Biochemist: The target is U6 snRNA-associated Sm-like protein LSm1 from Chytridiomycetes: MDSFLPGAASLVDCVDKKLLVILRDGRKLIGYLRSYDQFANLVLQDTMERMYHNDTYGEEYRGMFVVRGENVVLLGELDEEREAMHLRSLREVPSAEINAIVKKEAEARKQMDLVTGKILHARGFCVDFAETDHY

The starting minibinder is: PEEIYVRRIFFMFPLPNGEIVVLSYNVDNEEELLAAIAKDLAEIYPDDPDEFEEAMERVEEALEELEEEEQ

Predicted complex (target, then binder):
Amino acid sequence: MDSFLPGAASLVDCVDKKLLVILRDGRKLIGYLRSYDQFANLVLQDTMERMYHNDTYGEEYRGMFVVRGENVVLLGELDEEREAMHLRSLREVPSAEINAIVKKEAEARKQMDLVTGKILHARGFCVDFAETDHY
Amino acid sequence: PEEIYVRRIFFMFPLPNGEIVVLSYNVDNEEELLAAIAKDLAEIYPDDPDEFEEAMERVEEALEELEEEEQ
């Protein structure tokens, strides 16, 4: 067992099941797994991209979607009954509304990081961010 | 857990030799889950602590995404 590591063949039990896919960039996809290959590239059918914020969610239909295995962080076999009950407890909104909130929050965090860097520099610490301050 | 609506989860870890390791777990207890994953990742990356830590970070971020924003 310890000397043998399972590969993409472990996904055979997931064919034709509804999956949650979490990508390296944080996107979440919901779709039915129709095929995979030895590199864990996935073909999903009826794919929705779903975004959550507090008690709301939004979805965008993607249809037949190919996911490269290197971009997959997590696959989850969805419990469709529990998923449906969970979504009923949430309020569906347009995905653009959620995207705007996420963008505003990301900008606020970026501004906080910049302020922290300036404070450290003013106190004689060298701050080496991989960003260009003045070009 | 009441916020988690998946039965099983799978993590994909590409190896330097081009192979893909696929680990699967039942979602029963998050603390036991992380310990099991860490044990398996230590076996996958026995000589590369930087890869181990990066893989664990990705696992933790993915589990947070699965549970949504907690507050």
């Amino acid at each position: 067992m310890d000397s043998f590591l399972p590969g993409a063949a472990s996904l055979v039990d997931c064919v034709d099941k509804k999956l949650l896919v979490i990508l390296r960039d944080g996107r979440k996809l919901i779709g039915y797994l129709r095929s995979y290959d030895q590199f864990a590239n996935l073909v999903l059918q009826d794919t929705m991209e779903r975004m959550y914020h507090n008690d709301t969610y939004g979805e965008e239909y993607r249809g037949m979607f190919v996911v490269r295995g290197e971009n997959v962080v997590l696959l989850g076999e969805l419990d469709e009954e529990r998923e449906a009950m969970h979504l009923r407890s949430l309020r569906e909104v347009p995905s653009a509304e959620i995207n705007a909130i996420v963008k505003k929050e990301a900008e606020a965090r970026k501004q906080m990081d910049l302020v922290t860097g300036k404070i450290l520099h003013a106190r004689g610490f060298c701050v080496d961010f991989a960003e260009t301050d003045h070009y | 857990p009441e916020e988690i609506y998946v039965r099983r989860i799978f993590f994909m870890f590409p190896l330097p030799n081009g192979e893909i390791v696929v680990l699967s777990y039942n979602v029963d207890n998050e603390e036991e889950l992380l310990a099991a994953i860490a044990k398996d990742l230590a076996e996958i990356y026995p000589d590369d602590p930087d890869e181990f830590e990066e893989a664990m970070e990705r696992v933790e971020e993915a589990l947070e995404e699965l549970e949504e924003e907690e507050q």

Every structure and binding outcome here is predicted, not measured.

Imagine a mutant differing from the starting binder only by Y5N and R8K. How would its affinity compare?

Structural biologist: Predicted affinity is comparable, so the starting binder remains the working design. Its loop residue Y5 hydrogen-bonds to target Y52 and lies against L78, R82, E83 and H86. The smaller asparagine gives up Y52, L78 and H86, while lysine at binder position 8 stops packing against target E77. Both positions keep their backbone hydrogen bonds, which may cushion those losses.

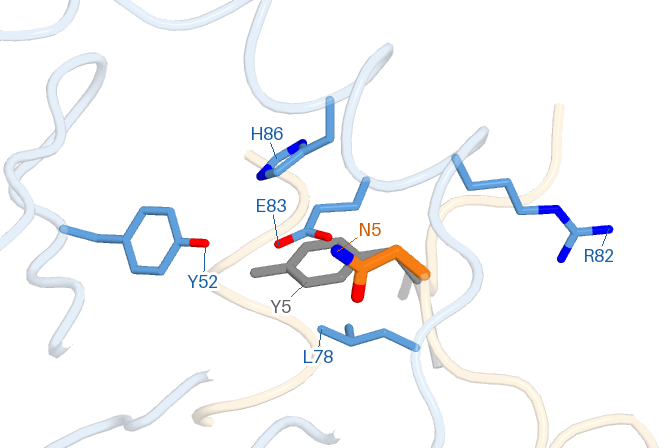
Binder Y5N, with the old side chain gray and the new one orange, beside target Y52, L78, R82, E83 and H86 in blue. Throughout, dashed lines are the polar contacts of just the one model drawn; the text follows the consensus of the predictions, so the two can differ.

Biochemist: If we swap in V21L, does the binder hold on any differently?

Structural biologist: Yes, it is predicted to lose some hold, so valine stays. This second-strand side chain shifts from target L5 to F4, and neighbouring binder V22 loses its backbone bond to target P6 and its contact with S10. The longer leucine may displace the target's N-terminal segment.

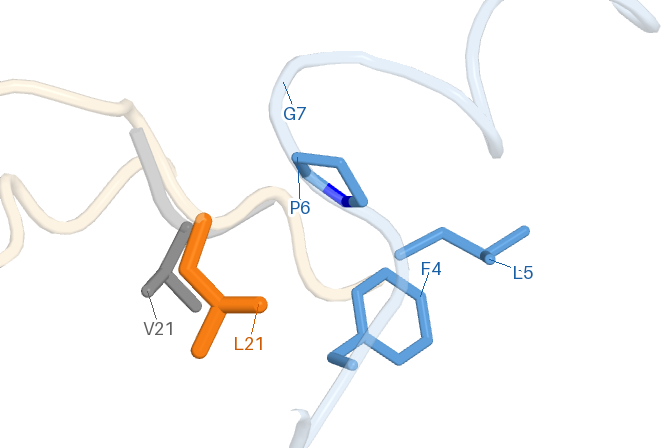
V21L with target F4, L5, P6 and G7.

Biochemist: Good or bad for binding: S24P?

Structural biologist: Good, by prediction, and it enters the working design. Serine at this second-strand position has no stable target contact, and proline only grazes target S10. Elsewhere, binder M12 gains a backbone bond to target V73, although contacts with target L11 and a salt bridge to D79 go. Proline restricts the backbone, so the benefit may be indirect.

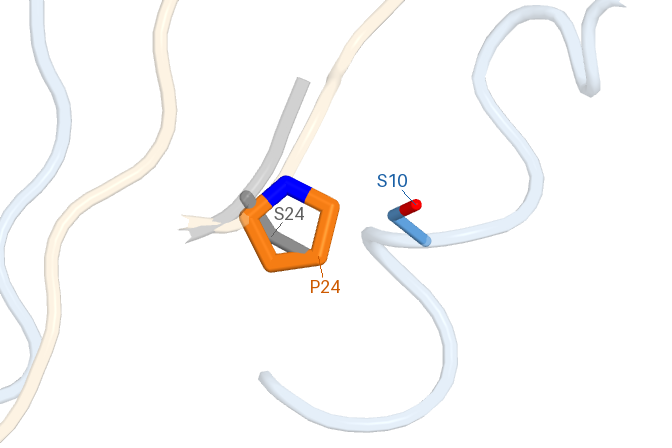
S24P with target S10.

Biochemist: Does F11I with M12R favour binding or disfavour it?

Structural biologist: The pair favours predicted binding, and both are carried forward. In the binder's first strand, I11 keeps phenylalanine's contact with target L74 but not V73. Arginine keeps methionine's contacts with target A40 and V72, drops L75, and adds hydrogen bonds to the backbone of F39 and G69. Arginine suits exposed backbone carbonyls, but neither substitution can be credited alone.

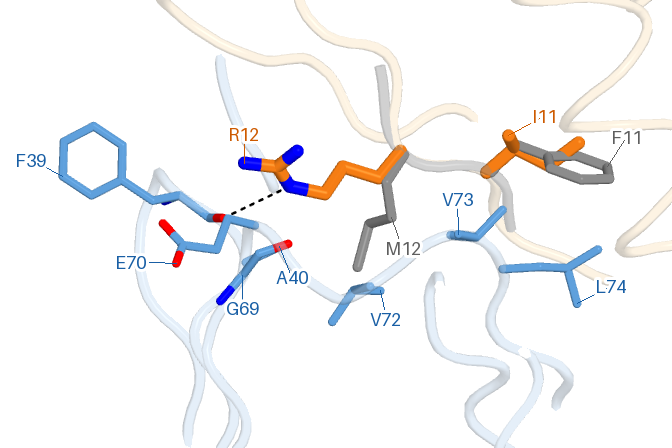
F11I and M12R with target F39, A40, G69, V72, V73 and L74.

Biochemist: How's binding affected by I4G?

Structural biologist: Positively, in the model, so G4 joins the working design. Both residues merely brush target R82 from the binder's opening loop, but binder R7 regains its salt bridge to target D79. Glycine's flexibility may let that loop settle better.

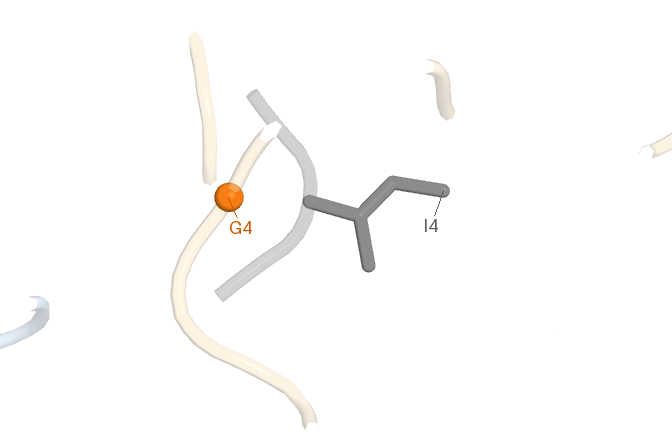
I4G, with no target residue near enough to draw.

Biochemist: Is V22I with E61R an upgrade?

Structural biologist: More of a predicted sidegrade, and neither is kept. Isoleucine retains valine's backbone bonds and its packing against target A8 and L11, and adds A40, while binder R12 loses its bond to target F39. Position 61, in the binder's second helix, makes no lasting contact with either charge.

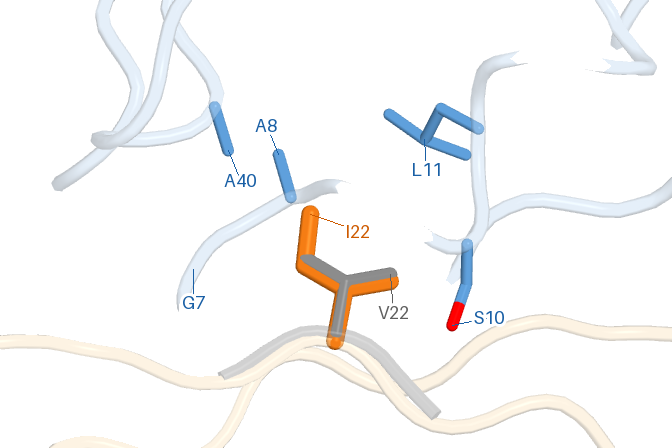
V22I with target G7, A8, S10, L11 and A40.

Biochemist: Imagine the working design with only V22I and E65L changed. How would affinity compare?

Structural biologist: Computed affinity is roughly unchanged, so the pair is left out. Isoleucine again reaches target A40, and binder R12 again loses its bond to target F39. In the second helix, leucine replaces E65's salt bridge to target K28 with packing and a backbone hydrogen bond. The gains and losses may cancel.

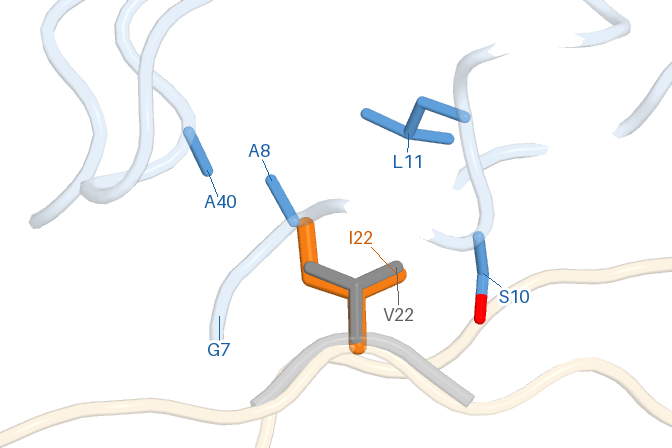
V22I among target G7, A8, S10, L11 and A40.

Biochemist: If we swap in E65L alone, does the grip change?

Structural biologist: Not really; the predicted hold is the same, and E65 stays. Leucine still rests against target I22 and G26, while binder E68 takes over the salt bridge to target K28. That nearby acid may make the charge at position 65 dispensable.

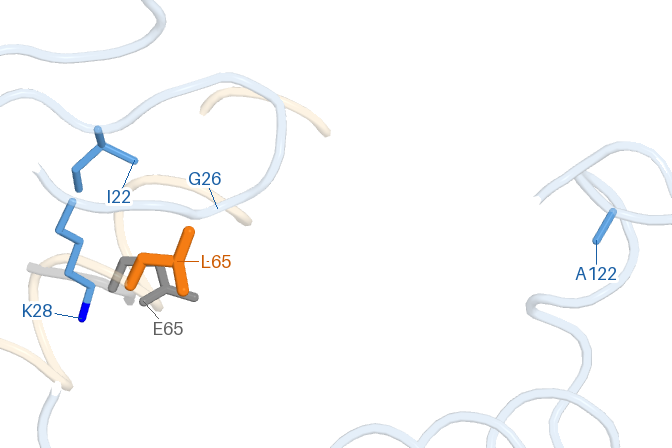
E65L with target I22, G26, K28 and A122.

Biochemist: Is Q71T good or bad for binding?

Structural biologist: Neither, as modelled, and it is not adopted. The binder's terminal glutamine only skims target H86, and threonine finds no consistent partner, so little seems to be at stake.

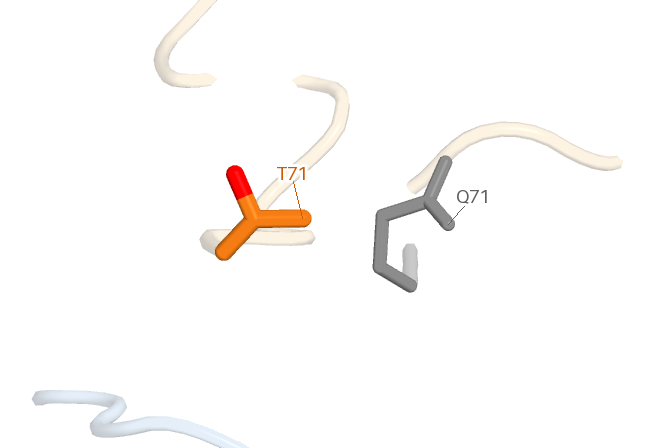
Q71T, with the old binder overlaid on the new pose and no target residue near enough to draw.

Biochemist: Does R8T with F10V favour binding or disfavour it?

Structural biologist: It strongly disfavours predicted binding, and both are rejected. In the working design's first strand, R8 forms a salt bridge with target E77, and F10 nestles among target S10, L11, C14 and L75. The mutant cannot be placed reliably, so its contacts are unknown. Removing the charge or underfilling that hydrophobic patch could each contribute.

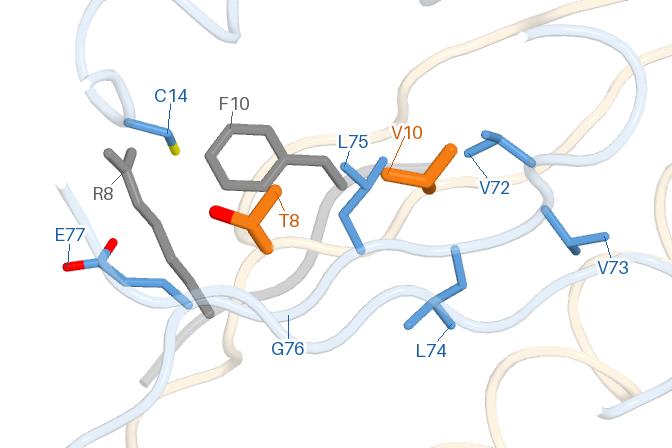
R8T and F10V overlaid on the earlier design's pose, with target C14 and V72 through E77.

Biochemist: How's binding affected by F10M?

Structural biologist: It isn't, really, in the prediction, so F10 remains. Methionine loses target S10 and L11 but keeps C14 and L75, including the backbone bond to L75. A long, flexible hydrophobic side chain appears able to stand in for the ring.

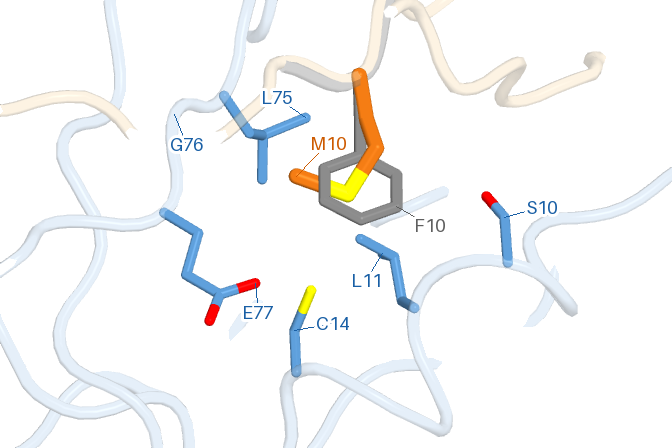
F10M with target S10, L11, C14 and L75.

Biochemist: Is V22Y an upgrade?

Structural biologist: No, a predicted downgrade, so it is dropped. Tyrosine reaches target A40, V72 and L75 but loses valine's contact with A8 and backbone bond to G7. Binder F10 also stops packing against target L11 and L75, and binder R12 loses its bond to target F39. The ring probably crowds its neighbours.

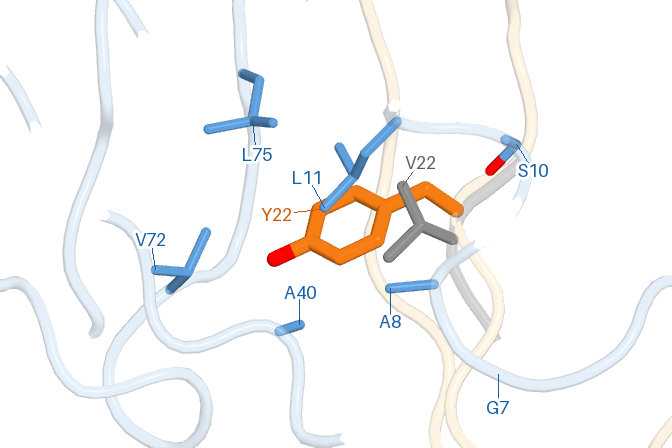
V22Y with target G7, A8, L11, A40, V72 and L75.

Biochemist: Imagine V22F as the only substitution. How would affinity compare?

Structural biologist: Expected affinity is lower than the working design's, so valine stays. Phenylalanine makes the same trade as tyrosine, reaching target A40, V72 and L75 while giving up G7 and A8. Binder F10 and R12 again lose contacts. That points to aromatic bulk as the problem, with or without the hydroxyl.

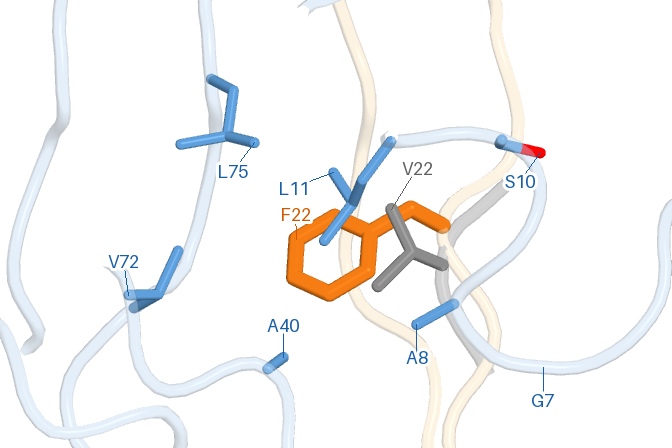
V22F with target G7, A8, L11, A40, V72 and L75.

Biochemist: If we swap in R58Q, does the binder hold on differently?

Structural biologist: Not really; the modelled hold is as before, and R58 is retained. Glutamine removes a second-helix positive charge near target R24 and still touches V73. Any repulsion between the two arginines apparently costs little.

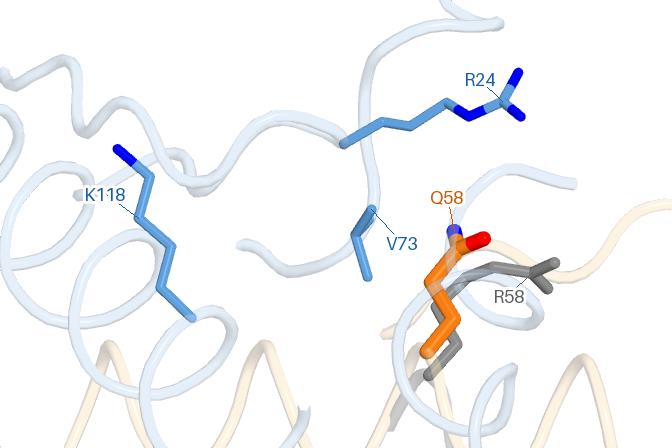
R58Q with target R24, V73 and K118.

Biochemist: Good or bad for binding: L23K with E69K?

Structural biologist: Neither, by prediction, so the working design stands. Binder L23 leans on target F4, whereas lysine only grazes S10. Binder E69, in the second helix, makes a salt bridge to target R50, hydrogen-bonds to Y52 and H86, and touches L20 and K28. Lysine loses all of that, and the contacts don't explain why it matters so little.

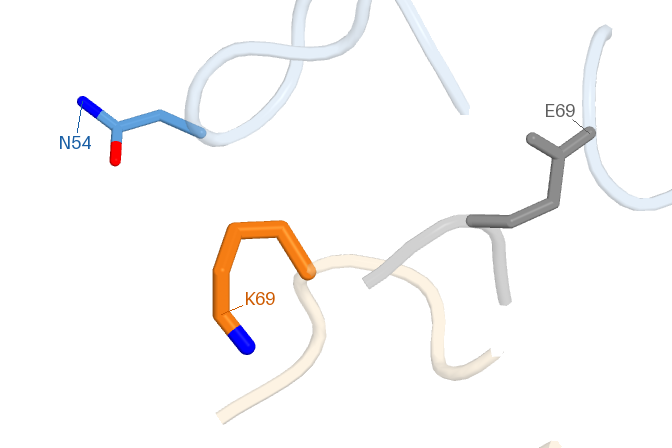
E69K with target N54, the old binder overlaid on the new pose.

Biochemist: Does I20S favour binding or disfavour it?

Structural biologist: Neither, it seems from the model, and I20 stays. In the second strand, serine gives up isoleucine's packing against target G7 and Q38 and its backbone bond to G7. It gains hydrogen bonds to the target backbone at A8, Q38 and F39, so polar contacts may compensate beside these loops.

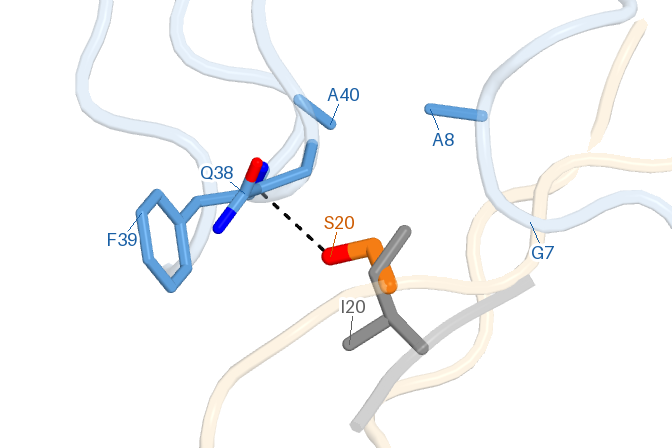
I20S with target G7, A8, Q38, F39 and A40.

Biochemist: How's binding affected by E69K alone?

Structural biologist: Predicted binding hardly moves, and the substitution is set aside. Lysine again abandons glutamate's contacts, including target R50 and Y52, and binder Y5 loses its own bond to target Y52. This network near the binder's end seems to contribute less than its appearance suggests.

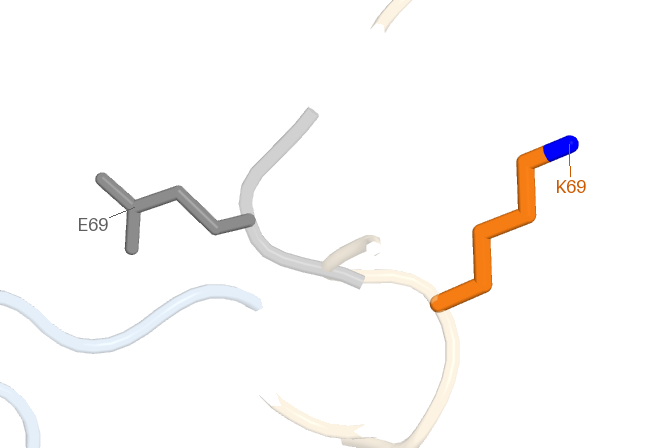
E69K, with the old binder overlaid on the new pose and no target residue close enough to show.

Biochemist: Is V22L with D40E an upgrade?

Structural biologist: No, a large predicted downgrade, and both are discarded. Binder V22 normally fits against target A8 and L11, while D40, in the binder's first helix, touches target F4. The mutant has no trustworthy placement to compare. Leucine may fit position 22 poorly, but its effect cannot be separated from that of D40E.

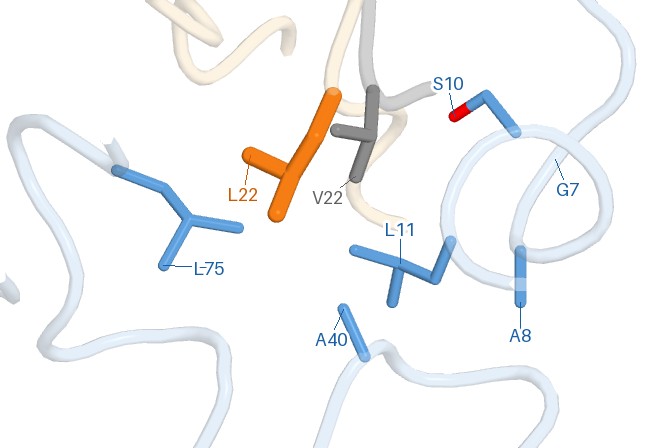
V22L with target G7, A8, S10, L11, A40 and L75.

Biochemist: Imagine a mutant differing only by E54Q. How would its affinity compare?

Structural biologist: Computed affinity is comparable, so E54 stays. Neither side chain engages the target steadily from this second-helix position. Binder E68 gains a salt bridge to target K28, and binder R58 no longer sits near target R24, with no evident benefit.

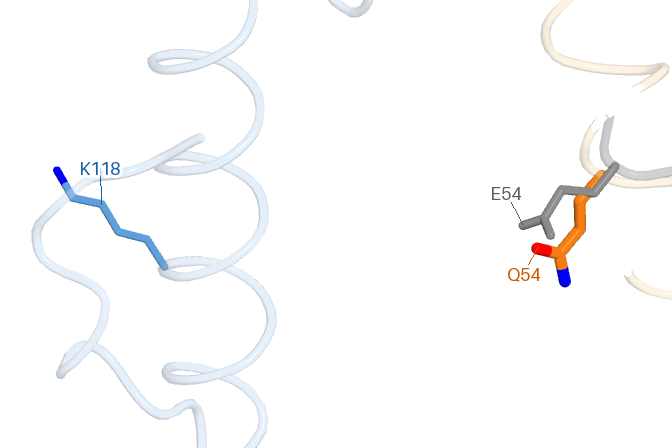
E54Q with target K118.

Biochemist: Which design comes out best overall?

Structural biologist: The one carrying I4G, F11I, M12R and S24P, which has a confidently modelled interface and is predicted to bind far better than the start: PEEGYVRRIFIRFPLPNGEIVVLPYNVDNEEELLAAIAKDLAEIYPDDPDEFEEAMERVEEALEELEEEEQ

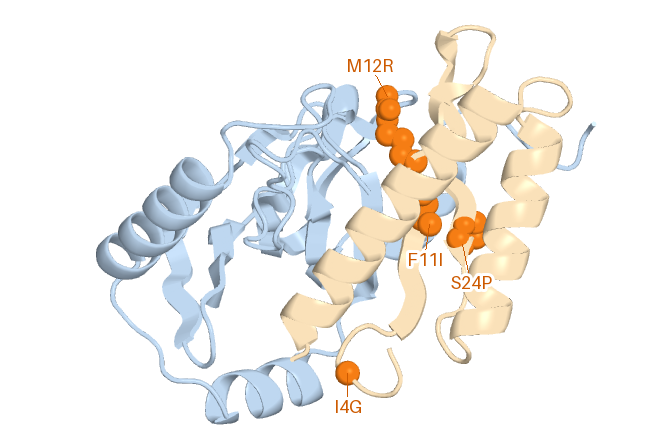
The whole final complex, with the target pale blue, the binder pale orange and the side chains that differ from the start as orange spheres.

Biochemist: So what does this target want from a binder?

Structural biologist: The predictions favour an opening loop and first strand whose backbone, at binder positions 5, 7, 8, 10 and 12, pairs with target V73, L75, E77 and D79. Along it, they favour phenylalanine or methionine at 10 and the combination of isoleucine at 11 with arginine at 12, while arginines at 7 and 8 meet the target's acids. On the second strand, position 22 suits a compact, beta-branched valine or isoleucine that preserves the backbone bond to target G7. Glycine at 4 and proline at 24 help, probably by shaping the binder's backbone.

The predictions argue against aromatics at 22, leucine at 21, and especially R8T with F10V or V22L with D40E. The charge changes tried along the second helix are tolerated, but bring no predicted gain.